# Shaping an antibody Fv against a DUF4250 protein

The target is the DUF4250 domain-containing protein from an Acholeplasmataceae bacterium: MHPWISMDPFIVLSLVNAKLRNFHSSLENLCEDLDIKQELLVKKLFDIGYSYNEHHNAFISVETDCDSC

The starting Fv, with VH and VL each numbered sequentially: VH: QVQLVQSGAEVKKPGSSVKVSCKASGGTSRNYIVGWVRQAPGQGLEWVGSVVPKFENINYARKFQGRVTITADKSSNIAYMELTSLRFEDTAVYYCARNGPLPSLYSPASSLFFMDVWGQGTTVTVSS VL: QSALTQPPSASGSPGQSVTISCTGTYNDDDEDVEVSWYQQHAGKVPKLMIFETNKRPSGVPDRFSGSKSGNTASLTVSGLQAEDEADYYCSSLDLFERGQVFGGGTKLTVL

Computed backbone of the complex, before any changes:
Amino acid sequence: MHPWISMDPFIVLSLVNAKLRNFHSSLENLCEDLDIKQELLVKKLFDIGYSYNEHHNAFISVETDCDSC
Amino acid sequence: QVQLVQSGAEVKKPGSSVKVSCKASGGTSRNYIVGWVRQAPGQGLEWVGSVVPKFENINYARKFQGRVTITADKSSNIAYMELTSLRFEDTAVYYCARNGPLPSLYSPASSLFFMDVWGQGTTVTVSS
Amino acid sequence: QSALTQPPSASGSPGQSVTISCTGTYNDDDEDVEVSWYQQHAGKVPKLMIFETNKRPSGVPDRFSGSKSGNTASLTVSGLQAEDEADYYCSSLDLFERGQVFGGGTKLTVL
Repeated sequence: MHPWISMDPFIVLSLVNAKLRNFHSSLENLCEDLDIKQELLVKKLFDIGYSYNEHHNAFISVETDCDSC
Repeated sequence: QVQLVQSGAEVKKPGSSVKVSCKASGGTSRNYIVGWVRQAPGQGLEWVGSVVPKFENINYARKFQGRVTITADKSSNIAYMELTSLRFEDTAVYYCARNGPLPSLYSPASSLFFMDVWGQGTTVTVSS
Repeated sequence: QSALTQPPSASGSPGQSVTISCTGTYNDDDEDVEVSWYQQHAGKVPKLMIFETNKRPSGVPDRFSGSKSGNTASLTVSGLQAEDEADYYCSSLDLFERGQVFGGGTKLTVL
């Protein structure tokens, strides 16, 4: 089991989005390269309300919130 | 824009507790992480813990585990840090700070672990 | 060990460049944690200077720059000015401590 699966989900959210931003063009590429079961990562982040957005190549909140609009 | 305003200075005896408040104003959302950092006189910055108020997700530095309680009131935009069993070495300025925004369509790849807005600090003095 | 190690002091003359290092264990060579840098003048609250390793917030002069290579992040202050005299702290995630960690701080003196 990859260490991220047992970590705090907000720490994982930050690590995943940083790697997608800097090193991986897709979630599939990231999971393959790091040997992470994609379904486990997706579920972990969905439990805190985040899902993968292909357009932004990032996990983004499923809720519509405005921080500064 | 966003300001963090902390409660006033406290003088406490060893063995007692202190609870510091941190109110966010001028902002519109609880989509941020509130971090707590302390600085003893003449010393460096030391992370104490954090809360994600929207999800009540809380993390504590190992050094403070068991003595610190961090909470947030979702309805008032106030976060709290309570430190118990106070010792002389707990004398410090305690800061709250806002970490970067949670990722959203408006900040899609935001990093969560930097502190862009700081409170003015709350001086806690532990003295007999 | 999760501590970030900074030199306790650094110095330079006005107009020169100074680089402050921040070295960590980063738990695993495959982990790419991002670094932030904070400036603190005596008696003042800290101010964010660099986030996401190399990005500047609005209002921070472009003579402040950040980089990272391996386990070492660097803050470079070019065109050094008297007001740059302050304490500088790096910070990053610490995966074993489940949160953030700060370096011990570097006192920058402008000669």

All structures and binding changes here are a model's predictions for each variant, not measurements.

## CDR-H2 and its neighbors

Problem: What do VH F55Y and N57K do to the starting design, our baseline?

Solution: Predicted binding is reduced. VH Y55 keeps the packing on target F10 and I48, and its hydroxyl adds a hydrogen bond to the I48 backbone. VH K57 lies against target P9 and F10 but loses asparagine's hydrogen bond to D8, a possible cause.

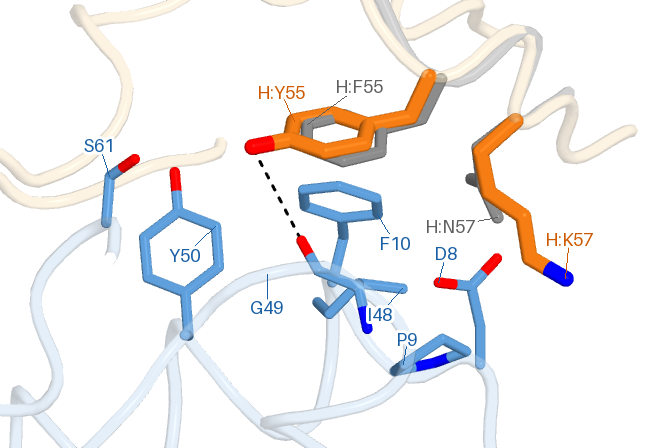
VH F55Y and N57K near target D8, P9, F10 and I48, with old side chains gray, new ones orange and target residues blue. Throughout, dashed lines are the polar contacts of just the one model drawn; some don't hold up in repeat predictions, and the text doesn't count them.

Problem: How about VH T28R with S104I?

Solution: Predicted binding is essentially unchanged. VH 28 goes from grazing target C66 and D67 to a backbone-to-backbone hydrogen bond with D67, while VH 104 stays off the target. Elsewhere, VL E34 loses its hydrogen bond to target N22.

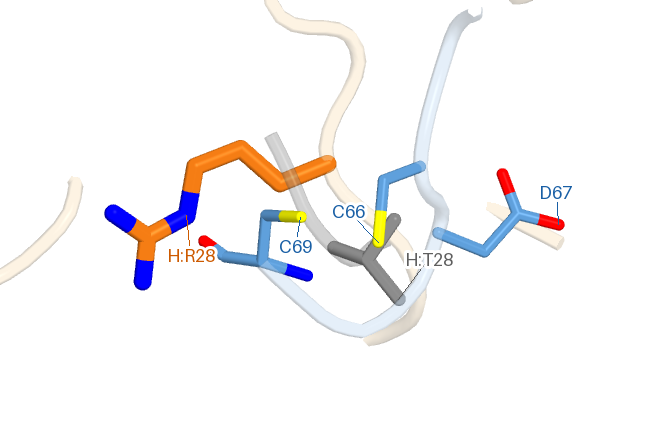
VH T28R near target C66 and D67, with the old binder overlaid on the new pose.

Problem: What follows from VH N57M and S110G?

Solution: The pair is expected to reduce affinity. Methionine packs on target P9, F10 and I48 but gives up the D8 hydrogen bond. VH 110 only skims target R21 as either residue.

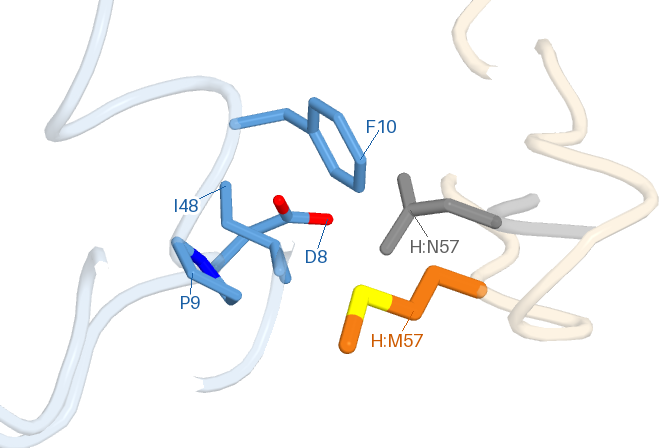
VH N57M beside target D8, P9, F10 and I48.

Problem: And VH N57L with VL R98K?

Solution: This mutant is less likely to bind, by the model. Leucine rests on target P9 and F10 with no polar group for D8, whereas VL 98 just brushes target I11 before and after. The missing hydrogen bond is again the suspect.

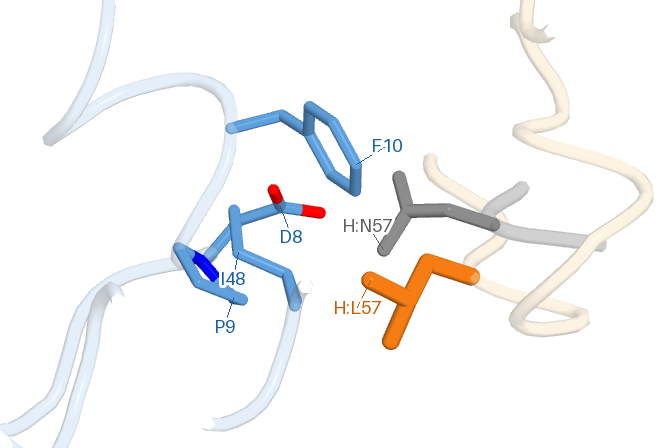
VH N57L beside target D8, P9 and F10.

## The loops around the target's helices

Problem: What happens with VH L112V and VL D30M?

Solution: Expected affinity holds steady. The shorter VH V112 packs on target S14 instead of F10. VL M30 loses the backbone hydrogen bond to target K19, which therefore seems dispensable.

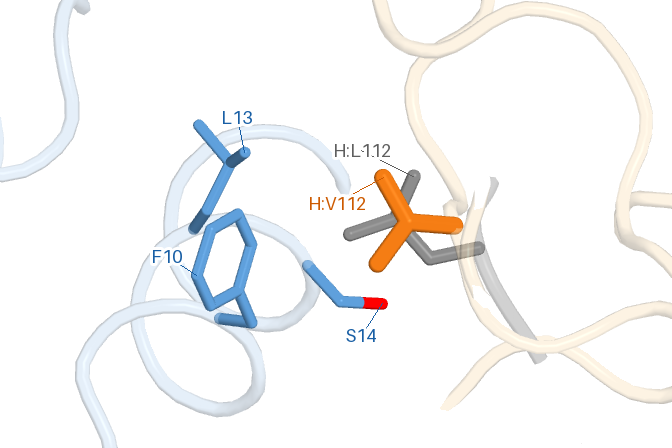
VH L112V near target F10, L13 and S14.

Problem: Do VH S29K and VL D32V matter?

Solution: Hardly, for predicted binding. VH 29 trades packing on target D67 for a glancing touch on D65, forming no salt bridge despite lysine's charge. VL 32 shifts from target F23 to K19.

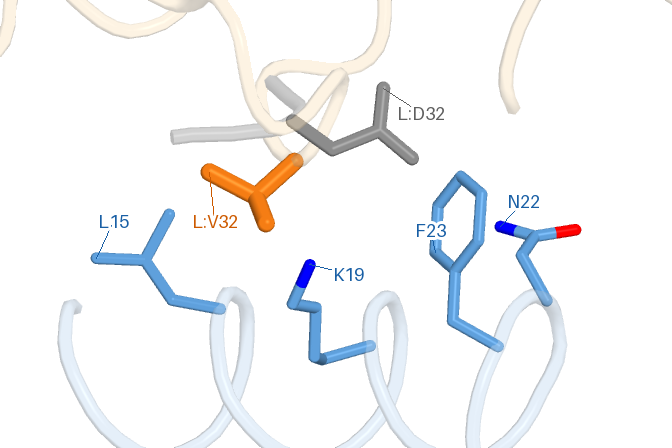
VL D32V near target K19 and F23.

Problem: What about VH L105H with L112T?

Solution: Predicted binding stays about level. VH 105, previously out of contact, now packs on target I60 and T64, while VH T112 leaves F10 and only grazes S14. Gain and loss may cancel, or both may be minor.

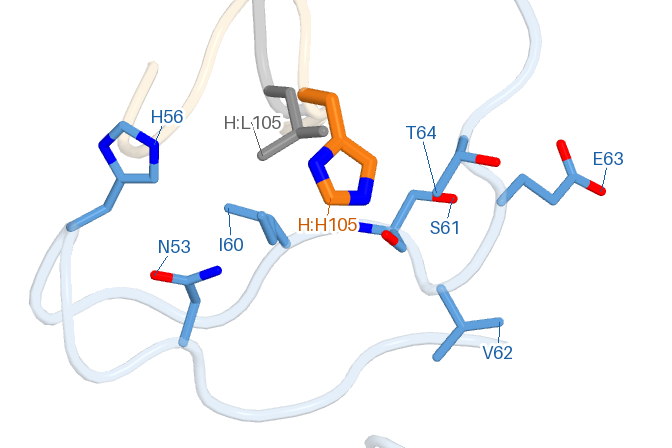
VH L105H near target I60 and T64.

Problem: How do VH N57W and VL L95A fare?

Solution: They are predicted to diminish binding. Tryptophan covers target D8, P9 and F10 without hydrogen-bonding to D8, and alanine gives up most of leucine's contact with target L15. Either loss could be responsible.

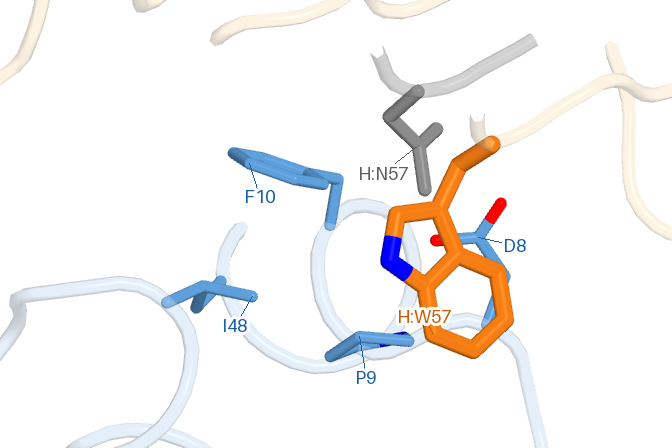
VH N57W beside target D8, P9 and F10.

Problem: What comes of VH P108V and F113Y?

Solution: Little change in affinity is expected. VH V108 keeps target H56 but releases I60, and VH Y113 keeps I11 and S14 but releases F10. VL E52 gains a backbone hydrogen bond to target R21, perhaps compensating.

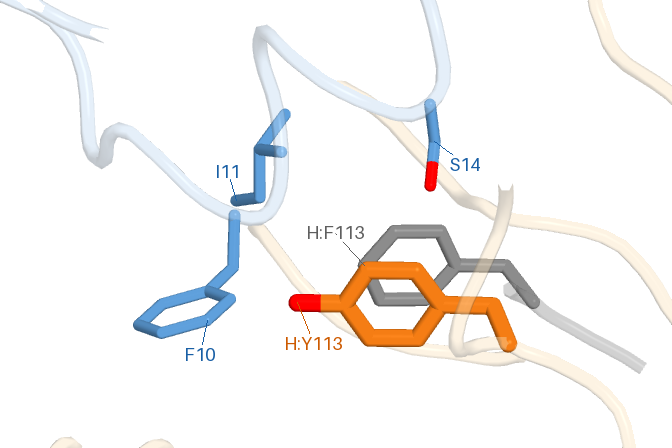
VH F113Y near target F10, I11 and S14.

## The acidic tail and the central patch

Problem: What is the effect of VH S29R with VL E31L?

Solution: The pair is expected to enhance affinity and becomes the baseline. VH R29 packs on target D67, as serine did, and adds a backbone hydrogen bond to it. VL 31 loses its faint contacts with target W4, L15 and K19. Elsewhere, VH T28 gains a hydrogen bond to the target C66 backbone, and VL E52 and N54 gain bonds to target R21. Arginine plausibly suits the acidic tail, though lysine's showing suggests charge alone is insufficient, and neither swap is isolated.

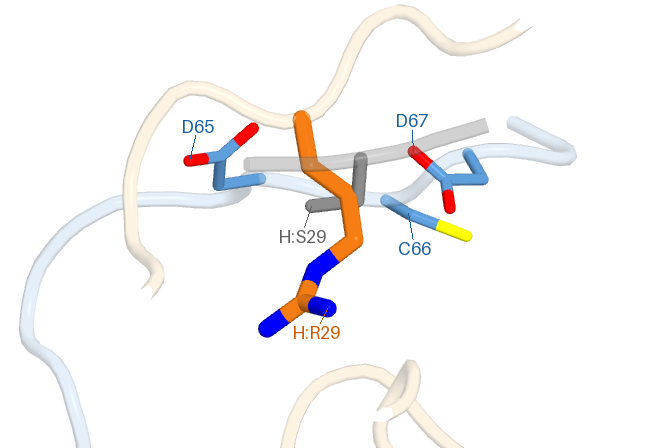
VH S29R beside target D65, C66 and D67.

Problem: What if VH F55Y is paired with S110L?

Solution: Predicted binding is improved, and both swaps are carried forward. VH Y55 again adds its hydrogen bond to the target I48 backbone. Where serine only skimmed the helix, VH L110 packs on target N17 and R21 and makes a backbone hydrogen bond to N17. Tyrosine's presence here suggests that N57K was the liability in the first mutant.

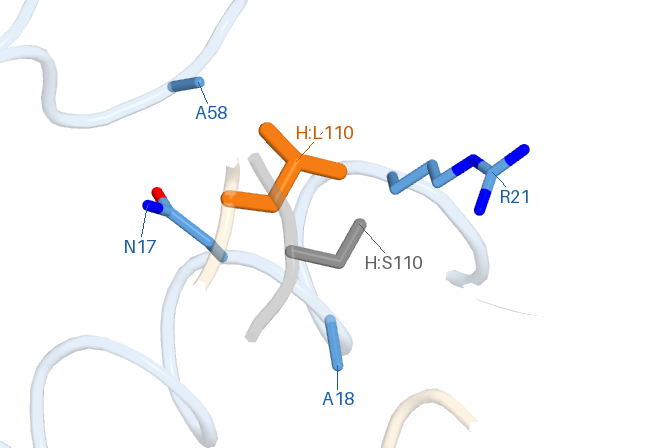
VH S110L near target N17, A18 and R21.

Problem: What does glutamine do at both sites, in VH Y55Q and L110Q?

Solution: It is predicted to diminish binding sharply. VH Q55 keeps target F10 but loses both packing and hydrogen bonding at I48. VH Q110 lets go of target N17 and scarcely reaches R21. A flexible amide seems a poor substitute for a ring or a branched hydrocarbon here.

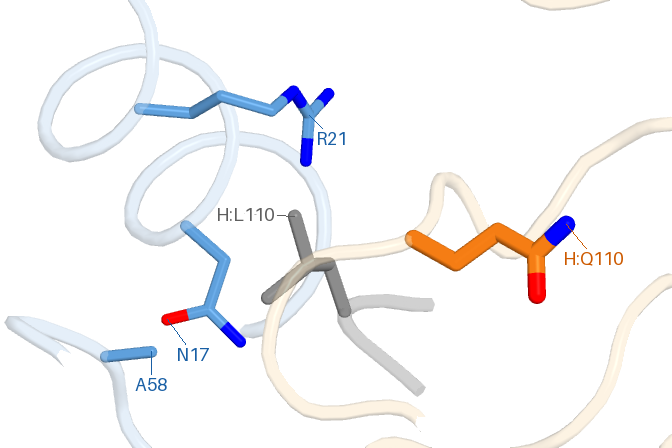
VH L110Q near target N17 and R21.

Problem: Where do VH P108Y and VL R98Q lead?

Solution: To a mutant more likely to bind, by the model, and so a new baseline. VH Y108 packs on target H56 and I60 as proline did, possibly with more surface. VL Q98 still brushes target I11, and now D8. VH V2 and T28 lose contacts with the target's tail, so the contacts do not clearly explain the gain.

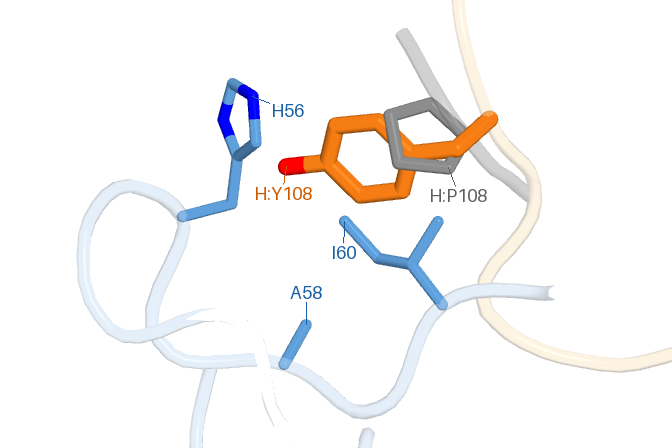
VH P108Y beside target H56, A58 and I60.

## Contact residues and their surroundings

Problem: How does this baseline take VH N57K with A109V?

Solution: Predicted binding is greatly reduced. The model cannot place the complex reliably, so the new contacts are unknown. VH A109 had no steady contact, whereas N57 bonded to target D8, making its replacement the likelier cause.

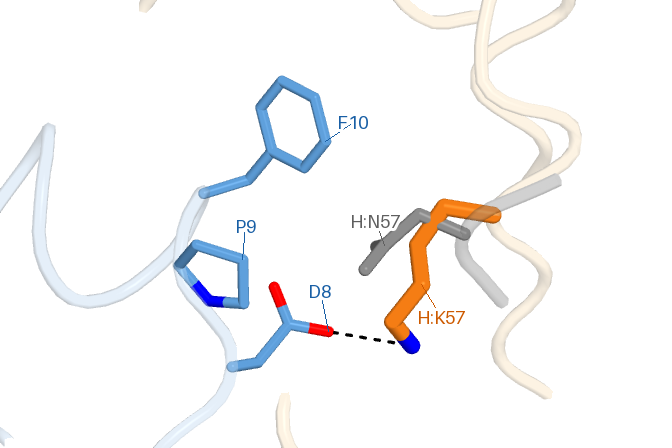
VH N57K near target D8, P9 and F10.

Problem: What do VH S104I and VL V35I bring?

Solution: Affinity is expected to fall. Neither position holds the target before or after. VL E34 loses its hydrogen bond to target N22, but that also happened in the earlier, neutral S104I mutant, so the cause is unclear.

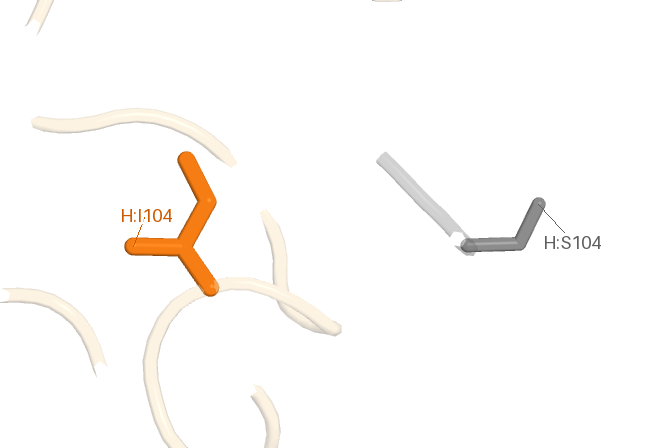
VH S104I, with the old binder overlaid on the new pose and no target residue close enough to draw.

Problem: And VH R29H together with L110Q?

Solution: This mutant is far less likely to bind, by the model. VH R29 had gripped the target's tail, including a salt bridge to D65 and a backbone hydrogen bond to D67; the shorter, mostly neutral histidine makes no lasting contact. VH Q110 again releases target N17. The pose shifts, and VH S111 and L112 leave target S14 and F10.

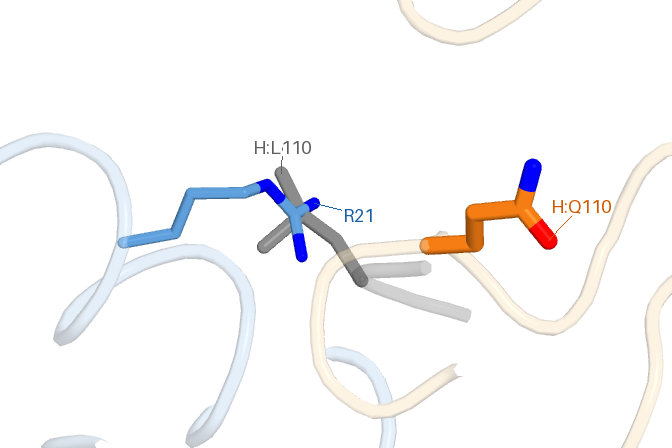
VH L110Q near target R21, with the old binder overlaid on the new pose.

Problem: What results from VH L102T and F113H?

Solution: A steep drop in predicted binding. VH 102 has no steady contact either way. VH F113 packed on target F10 and I11, but histidine merely grazes S14. Since tyrosine was tolerated, a large, fairly hydrophobic ring may be what counts.

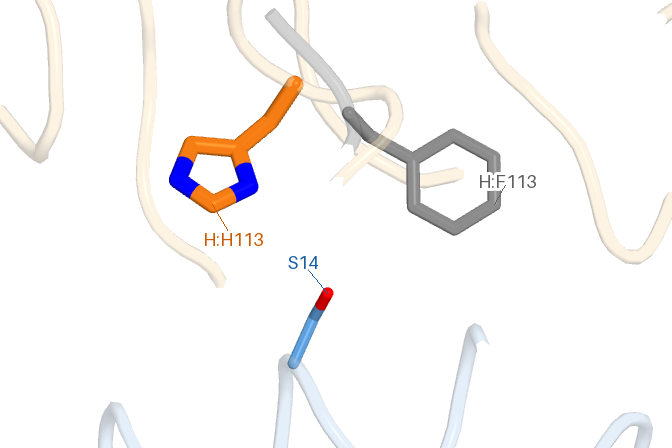
VH F113H near target S14, with the old binder overlaid on the new pose.

Problem: What about VH N31F with VL Q98G?

Solution: These swaps are expected to reduce affinity markedly. VH 31 leaves target D65 to pack on F10 and Y50, while VL G98 keeps only a faint touch on target I11. Lost tail contact or a looser VL loop might be responsible, but the contacts do not settle it.

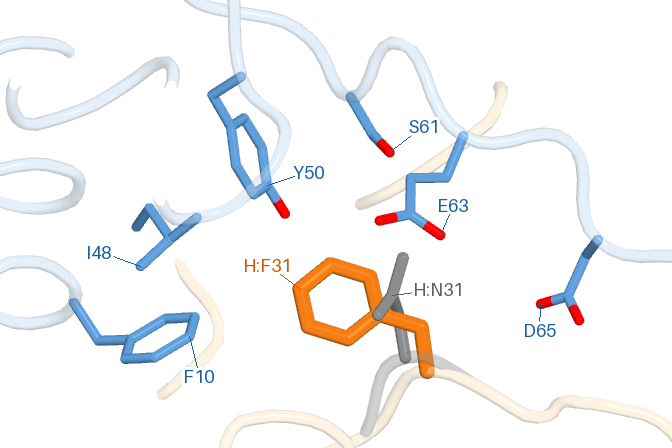
VH N31F near target F10, Y50 and D65.

## The whole interface

The best design carries VH S29R, F55Y, P108Y and S110L with VL E31L and R98Q. It has a confidently modelled interface and is predicted to bind far better than the start.

Its sequence: VH: QVQLVQSGAEVKKPGSSVKVSCKASGGTRRNYIVGWVRQAPGQGLEWVGSVVPKYENINYARKFQGRVTITADKSSNIAYMELTSLRFEDTAVYYCARNGPLPSLYSYALSLFFMDVWGQGTTVTVSS VL: QSALTQPPSASGSPGQSVTISCTGTYNDDDLDVEVSWYQQHAGKVPKLMIFETNKRPSGVPDRFSGSKSGNTASLTVSGLQAEDEADYYCSSLDLFEQGQVFGGGTKLTVL

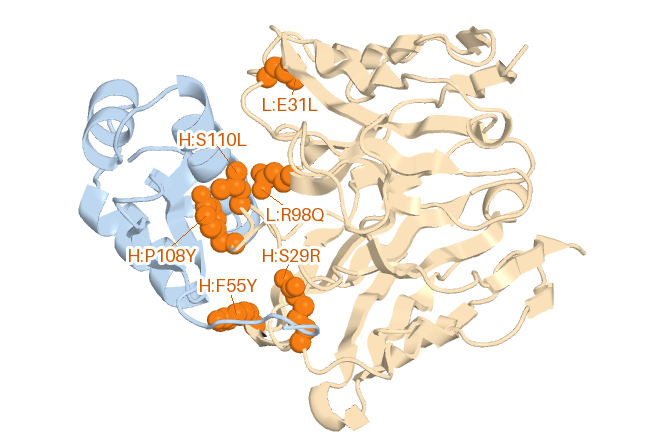
The final complex, target pale blue and binder pale orange, with side chains that differ from the start as orange spheres.

The predictions favor hydrophobic cover over target F10, I11 and I48, with large rings at VH 55 and 113; tyrosine at 55 also bonds to the I48 backbone. Beside this patch, target D8 takes hydrogen bonds from VH N57 and N59, and every mutant replacing N57 is predicted to bind less well.

Around that center, the model favors arginine at VH 29 for the acidic tail, leucine at VH 110 against target N17, and tyrosine at VH 108 over target H56 and I60. VL E34 supplies a negative charge for target R21, and VL L95 covers target L15. VH 112 appears more forgiving.

The swaps to avoid, by these predictions, are long or hydrophobic replacements for VH N57, glutamine at VH 55 or 110, and histidine at VH 29 or 113. Because the swaps come in pairs, each single-position preference remains an inference.